Biochemist: The target is an effector-associated domain-containing protein from Moorena, possibly just one domain: MNTGNPPGYLLAQIESALCSAFPSEIKLEMMLEHQFNINLPQVASGDNLTEIVYKVVQDFNSSNSLEELINKALKENPNNSDLKAIAENFKITTSLINILLPLEKNLIK

The starting binder is a nanobody: EVQLQASGGGLVQAGGSLRLSCAASGRNLKIHPFAWFRQAPGKEREFVTAINANGRPTSYTDSVKGRFTISRDNAKNTVYLEMNSLKPEDTAVYYCATRSKPSTDDLDDPSAYAYWGQGTQVTVSS

Here is the predicted structure of the unmutated complex.
Amino acid sequence: MNTGNPPGYLLAQIESALCSAFPSEIKLEMMLEHQFNINLPQVASGDNLTEIVYKVVQDFNSSNSLEELINKALKENPNNSDLKAIAENFKITTSLINILLPLEKNLIK
Amino acid sequence: EVQLQASGGGLVQAGGSLRLSCAASGRNLKIHPFAWFRQAPGKEREFVTAINANGRPTSYTDSVKGRFTISRDNAKNTVYLEMNSLKPEDTAVYYCATRSKPSTDDLDDPSAYAYWGQGTQVTVSS
């Protein structure tokens, strides 16, 4: 089962949490380099932090890697309350999707 | 769907050079590491080198250090292996590989790679 289709509100929460935890381009760049060996300028550019974060989240979503992004971001800034909240919400929401999707398939039969 | 196309192999005399290419398609892999492995006849597949998304090589297996260089061009979704001072023991099928996720752990472990090219033959004559 693919978790590459999280709800739009969840994507928005991830974006907001990343902007909160890494409030400058250099802070975001440091997390991506430390945790993923990713050079931010090579993967996302934009006029402001919000645009750059949006593109980073899209890259990780397309790779079905949002959970890794959240967990590693939290590892980099473990005291950020927005990251803590989305880490919990993402785990709960995706666990429910994994339980409910097979049940819906059985009911559709 | 990710597809990897390895090319650039061939027959070359010892001391010669080749440049291998690995063109990826199906999706953008700019946040993913890539690796080259090789398999000589009758031997197990062996790690050669890997490159992170930041364009920095990780390590090279000892037998190719100083002779092989990995690089990537994210705009072309392509990874390269420049091979210089080739030796007969470099004779092998060379495989490129990438991961489904942007993890940087265990880059030398072939079980960590979800996508593999079909390989390109490199033959070095004495």

Where do they meet?

Structural biologist: On target helices and loops, where hydrophobic F36, I38, V43 and F60 lie among polar residues. All three binder CDR loops make contact. Numbering is sequential along each chain, not an antibody scheme. Every structure and outcome here comes from computation rather than measurement.

Biochemist: Each variant is compared with the parent, the best design so far. What does the replacement P102T do?

Structural biologist: In CDR3, P102 rests against target F36, F60 and S65. Threonine is predicted to be strongly deleterious. No reliable binding arrangement emerges; proline may supply both nonpolar packing and loop shape.

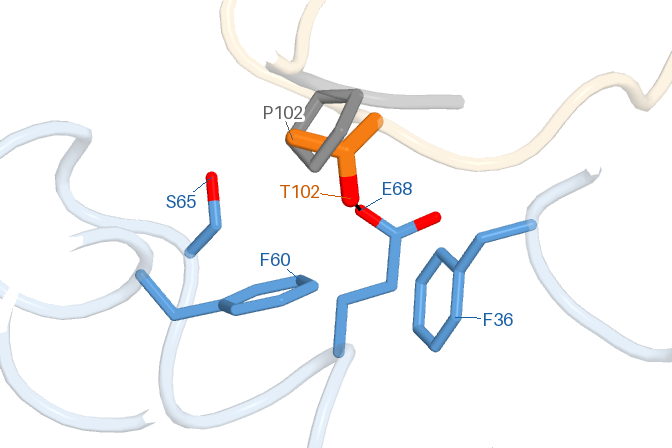
P102T near target F36 and F60, with the old side chain gray, the new orange and target residues blue. The close-ups each come from a single predicted structure, whose polar contacts are dashed; the text counts only contacts that most of the models share.

Biochemist: And N54L, in CDR2?

Structural biologist: N54 hydrogen-bonds to target E33, pairs backbones with N37, and lies against N37, I38 and N39. Leucine underperforms badly in silico. The complex becomes uncertain, perhaps because leucine's side chain cannot hydrogen-bond.

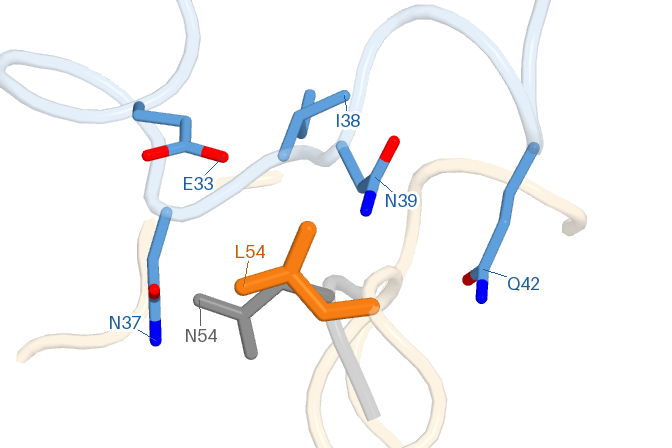
N54L near target E33 and N37.

Biochemist: What about R56H+K101E+T104S?

Structural biologist: CDR2's R56 grazes target E33. In CDR3, K101 skims target S63 through S65 and E68, while T104 meets F36 and N37. This variant is less likely to bind, by the model. Its placement is unclear, and no single replacement can be blamed.

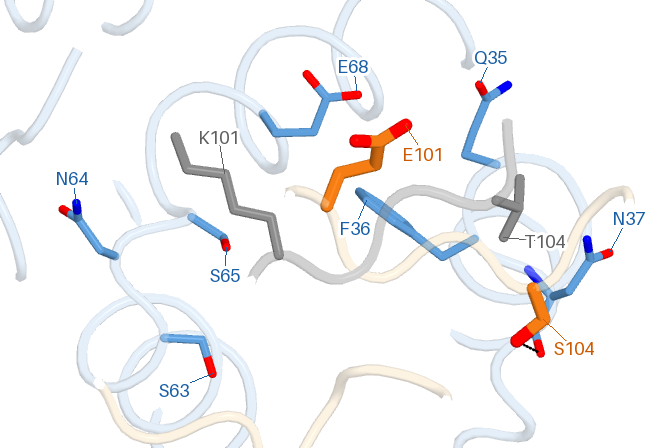
T104S and K101E near target F36, N37 and E68.

Biochemist: And I31T+S103A+T104I?

Structural biologist: CDR1's I31 nestles among target I38, V43, D59 and F60; CDR3's S103 brushes E68, and T104 meets F36 and N37. Predicted binding falls sharply. No dependable complex emerges. Lost hydrophobic packing at 31 is one possible cause among several.

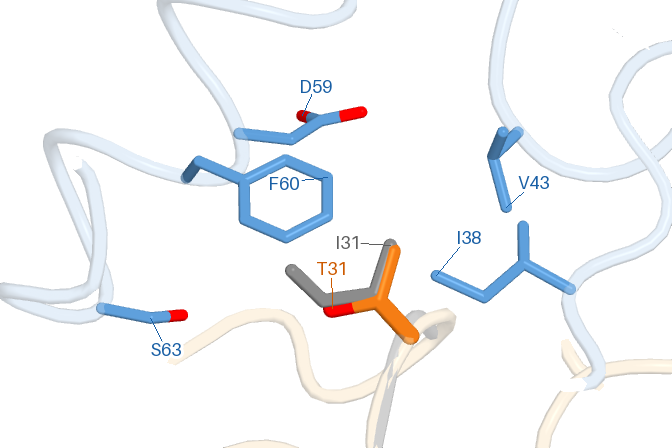
I31T on the parent's pose, near target I38, V43 and F60.

Biochemist: What does R56K do?

Structural biologist: R56 only just reaches target E33. Lysine is predicted to be neutral, so the parent stays. It makes no lasting contact, suggesting a peripheral position.

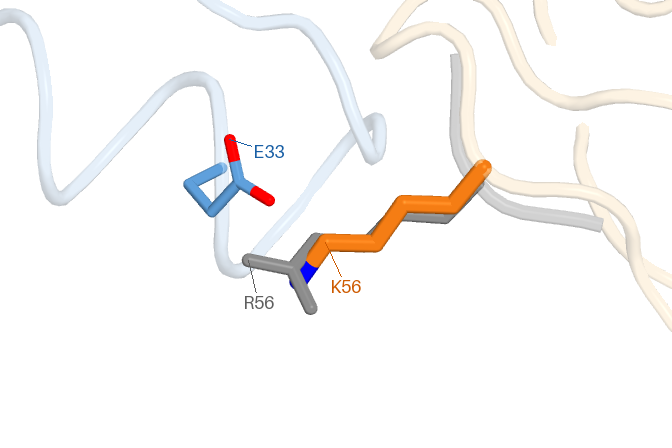
R56K near target E33.

Biochemist: And S103D?

Structural biologist: Serine lightly touches target E68. The variant performs about the same in silico and is not kept. Aspartate has no steady contact, which may explain why its charge is tolerated.

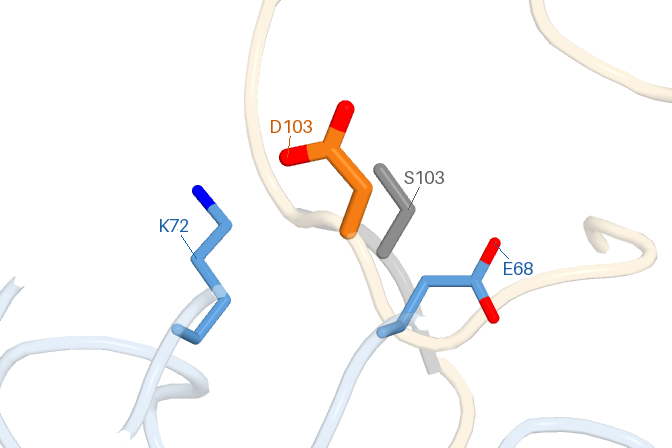
S103D near target E68 and K72.

Biochemist: How about N54F?

Structural biologist: N54 holds target E33 and N37 through hydrogen bonds. Phenylalanine is predicted to be highly deleterious. The binder has no clear placement; like leucine, this side chain probably cannot stand in for a polar amide.

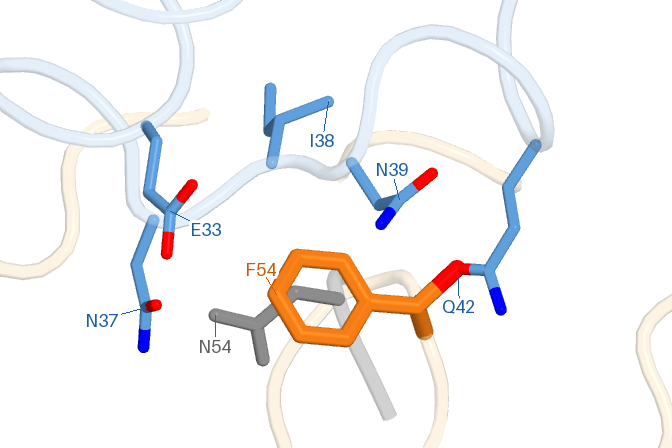
N54F near target E33, N37 and N39.

Biochemist: Next door, A53K?

Structural biologist: A53 sits against target I38. With lysine, the nanobody is far less likely to bind, by the model. Its contacts are unresolved, but a long, charged side chain plausibly fits poorly beside isoleucine.

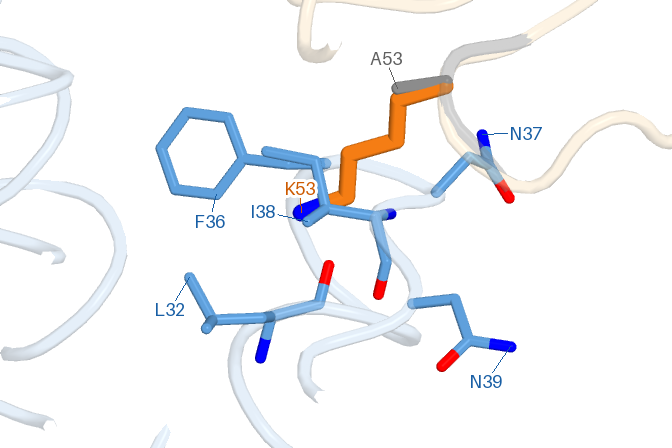
A53K on the parent's pose, near target F36 and I38.

Biochemist: What about S103L?

Structural biologist: S103 makes only glancing contact with target E68. Leucine greatly outperforms it in silico, giving a new parent. L103 packs against E68, perhaps covering the nonpolar stretch of the glutamate side chain.

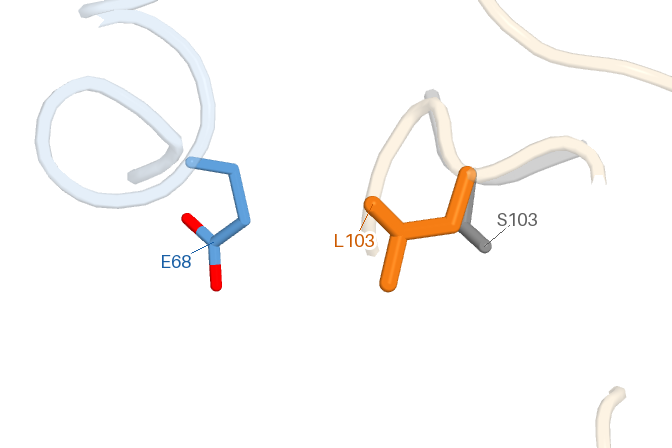
S103L near target E68.

Biochemist: On that parent, I31R?

Structural biologist: I31 contacts target I38, V43, D59 and F60. Arginine is predicted to be severely deleterious. No convincing complex forms, suggesting that this largely hydrophobic patch rejects a charge despite nearby D59.

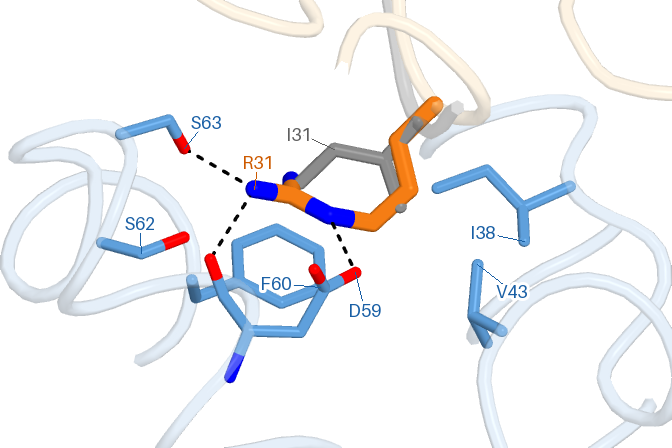
I31R near target I38, V43, D59 and F60.

Biochemist: And A53E+K101N+P102S?

Structural biologist: A53 touches target I38, and P102 meets F36, F60 and S65. In this parent, K101 packs and forms a salt bridge with target E68, and hydrogen-bonds to N64's backbone. The combination underperforms heavily in silico. Its arrangement is uncertain, and any of the three could contribute.

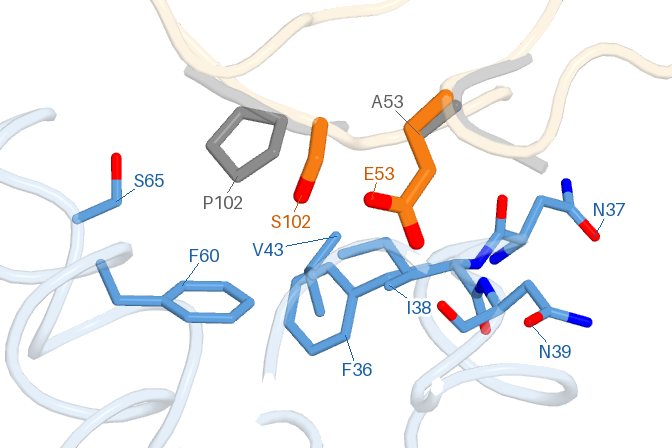
P102S and A53E on the parent's pose, near target F36, I38 and F60.

Biochemist: What does L103Y do?

Structural biologist: L103 leans on target E68. Tyrosine lowers predicted binding. It also packs there, so the contacts don't explain the difference.

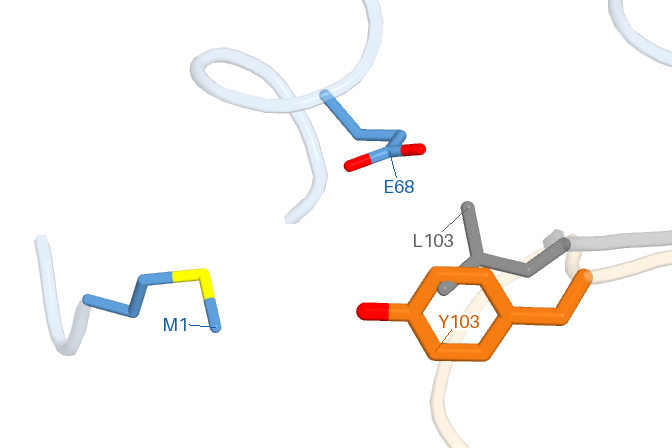
L103Y near target M1 and E68.

Biochemist: And K101Q?

Structural biologist: K101 engages target E68 and the N64 backbone. Glutamine is predicted to be deleterious. It merely brushes N64, S65 and E68, so losing the salt bridge and hydrogen bond probably matters.

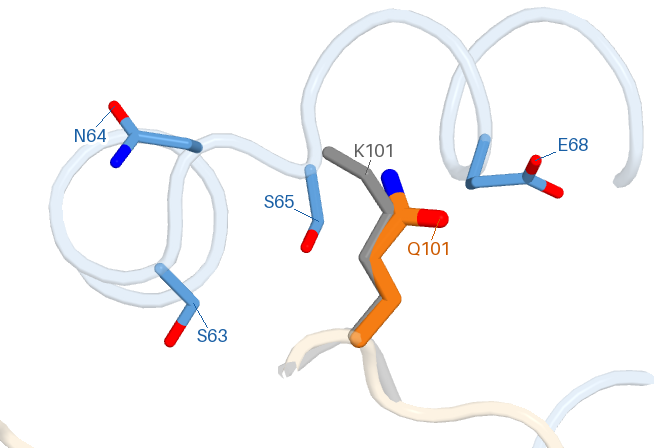
K101Q near target N64 and E68.

Biochemist: How about N52Y, in CDR2?

Structural biologist: N52 lies against target N37. Tyrosine is predicted to be beneficial and joins L103 in the parent. Its partner is still N37, though the ring may offer a broader packing surface.

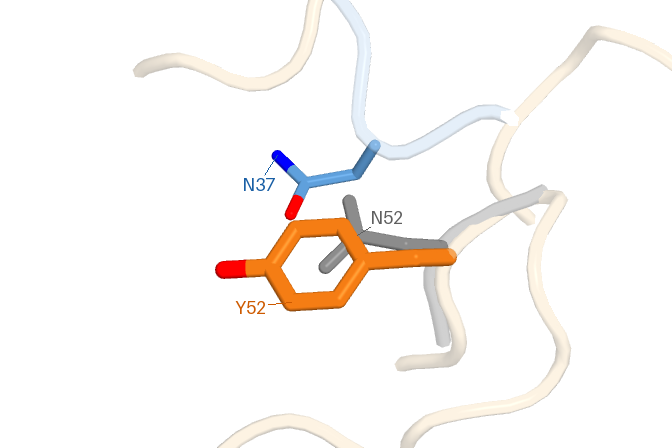
N52Y near target N37.

Biochemist: What about K101P?

Structural biologist: Lysine still bonds with target N64 and E68. Proline underperforms in silico. It packs against target F36 and F60, and binder L103 gains packing and a backbone hydrogen bond with target K72. However, lysine's bonds disappear and binder P102 loses target F60 and S65, losses that seem to outweigh the gains.

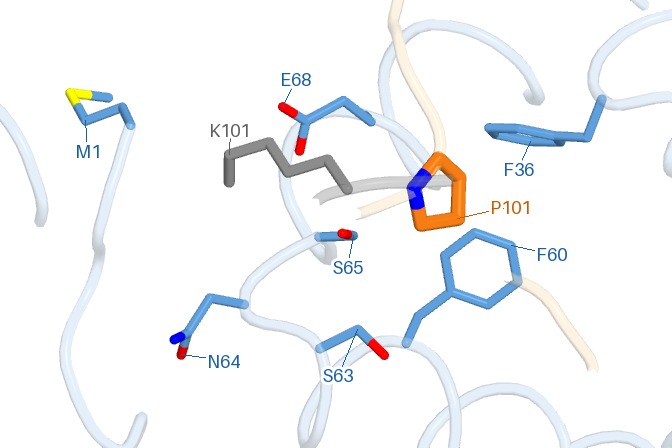
K101P near target F36, F60, N64 and E68.

Biochemist: And R27K, in CDR1?

Structural biologist: R27 hydrogen-bonds to the backbone of target S62. The replacement is predicted to be neutral and is not kept. Lysine scarcely reaches S62, suggesting that bond contributes little.

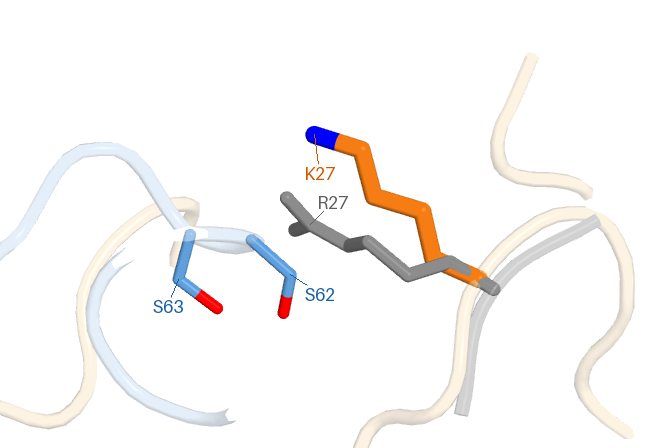
R27K near target S62 and S63.

Biochemist: What about A53S+R99K+K101P?

Structural biologist: A53 touches target I38, CDR3's R99 has no steady partner, and K101 bonds with target N64 and E68. This variant is more likely to bind, by the model, and becomes the parent.

S53 still meets I38, K99 stays unengaged, and P101 skims target S63 through S65. Binder N28 and framework N74 gain hydrogen bonds to target D59 and Q42, respectively, and binder H32 packs against target S63. Binder K30 loses its bonds to target V43 and D59, and P102 loses target F60. Since K101P alone is unfavorable, A53S, R99K or both apparently compensate, perhaps by shifting the interface.

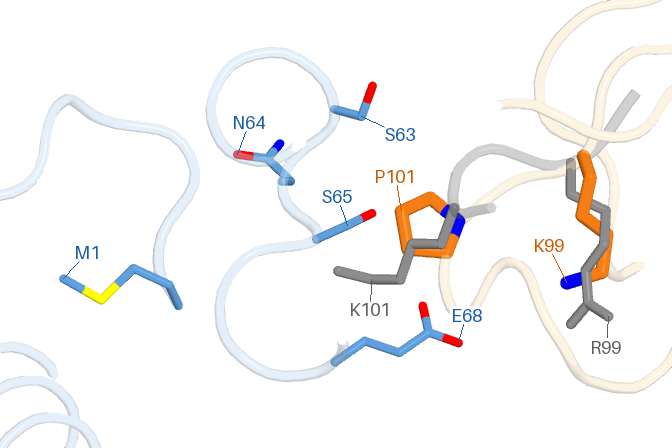
K101P and R99K with target N64, S65 and E68.

Biochemist: And the reversal Y52N?

Structural biologist: Y52 rests on target N37. Restoring asparagine is predicted to be deleterious. The contact remains, again suggesting that the larger ring packs better.

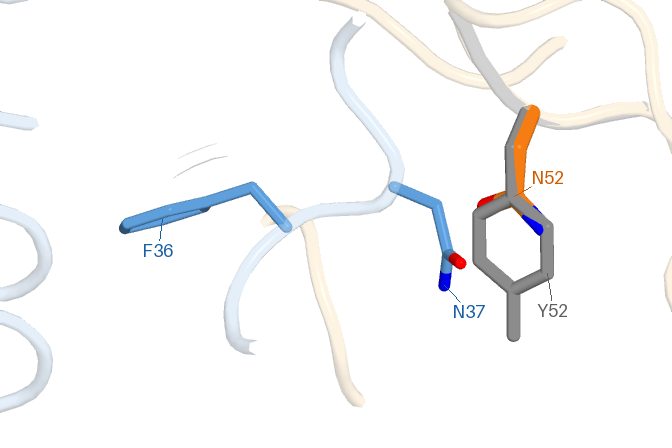
Y52N near target F36 and N37.

Biochemist: What does N54Q do?

Structural biologist: N54 hydrogen-bonds with target E33 and N37 and packs along N37 through N39. Glutamine underperforms in silico. It keeps all those contacts, so they don't explain the drop; its extra length may strain the fit.

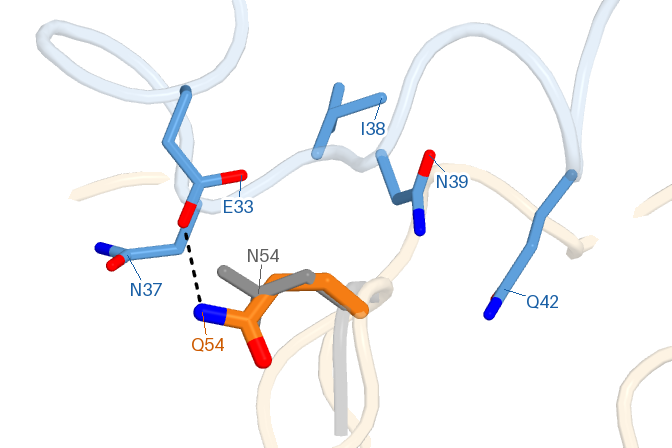
N54Q near target E33, N37 and N39.

Biochemist: Which design is best overall?

Structural biologist: N52Y+A53S+R99K+K101P+S103L, which far outperforms the start in silico: EVQLQASGGGLVQAGGSLRLSCAASGRNLKIHPFAWFRQAPGKEREFVTAIYSNGRPTSYTDSVKGRFTISRDNAKNTVYLEMNSLKPEDTAVYYCATKSPPLTDDLDDPSAYAYWGQGTQVTVSS

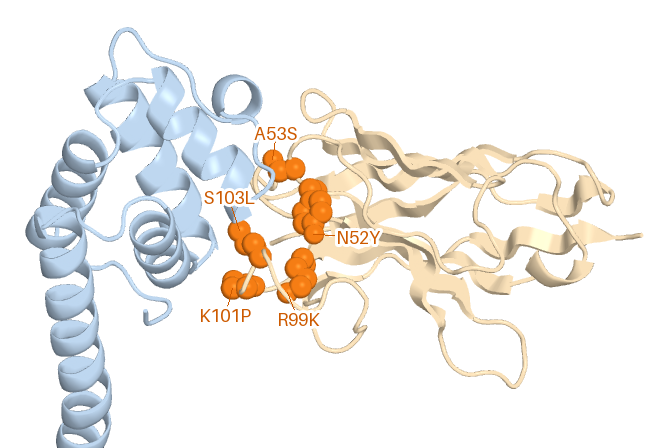
The final complex, with the target pale blue, the binder pale orange and changed side chains as orange spheres.

Biochemist: So what does this target want from a binder?

Structural biologist: The predictions favor hydrophobic isoleucine at binder position 31, against target I38, V43 and F60. In CDR2, they favor tyrosine at 52 over target N37, a small residue at 53 beside I38, and asparagine at 54 bonding with E33 and N37.

In CDR3, they favor proline at 102, possibly for loop shape, and leucine at 103. In the final complex, the L103 backbone and T104 hydrogen-bond to target E68, while T104 also packs against target F36 and K72. Position 101 depends on context: lysine beats glutamine or proline introduced alone, yet proline is accepted alongside A53S+R99K.

The replacements to avoid, by the model, are arginine at 31, lysine at 53, hydrophobic or longer side chains at 54, threonine at 102 and tyrosine in place of leucine at 103.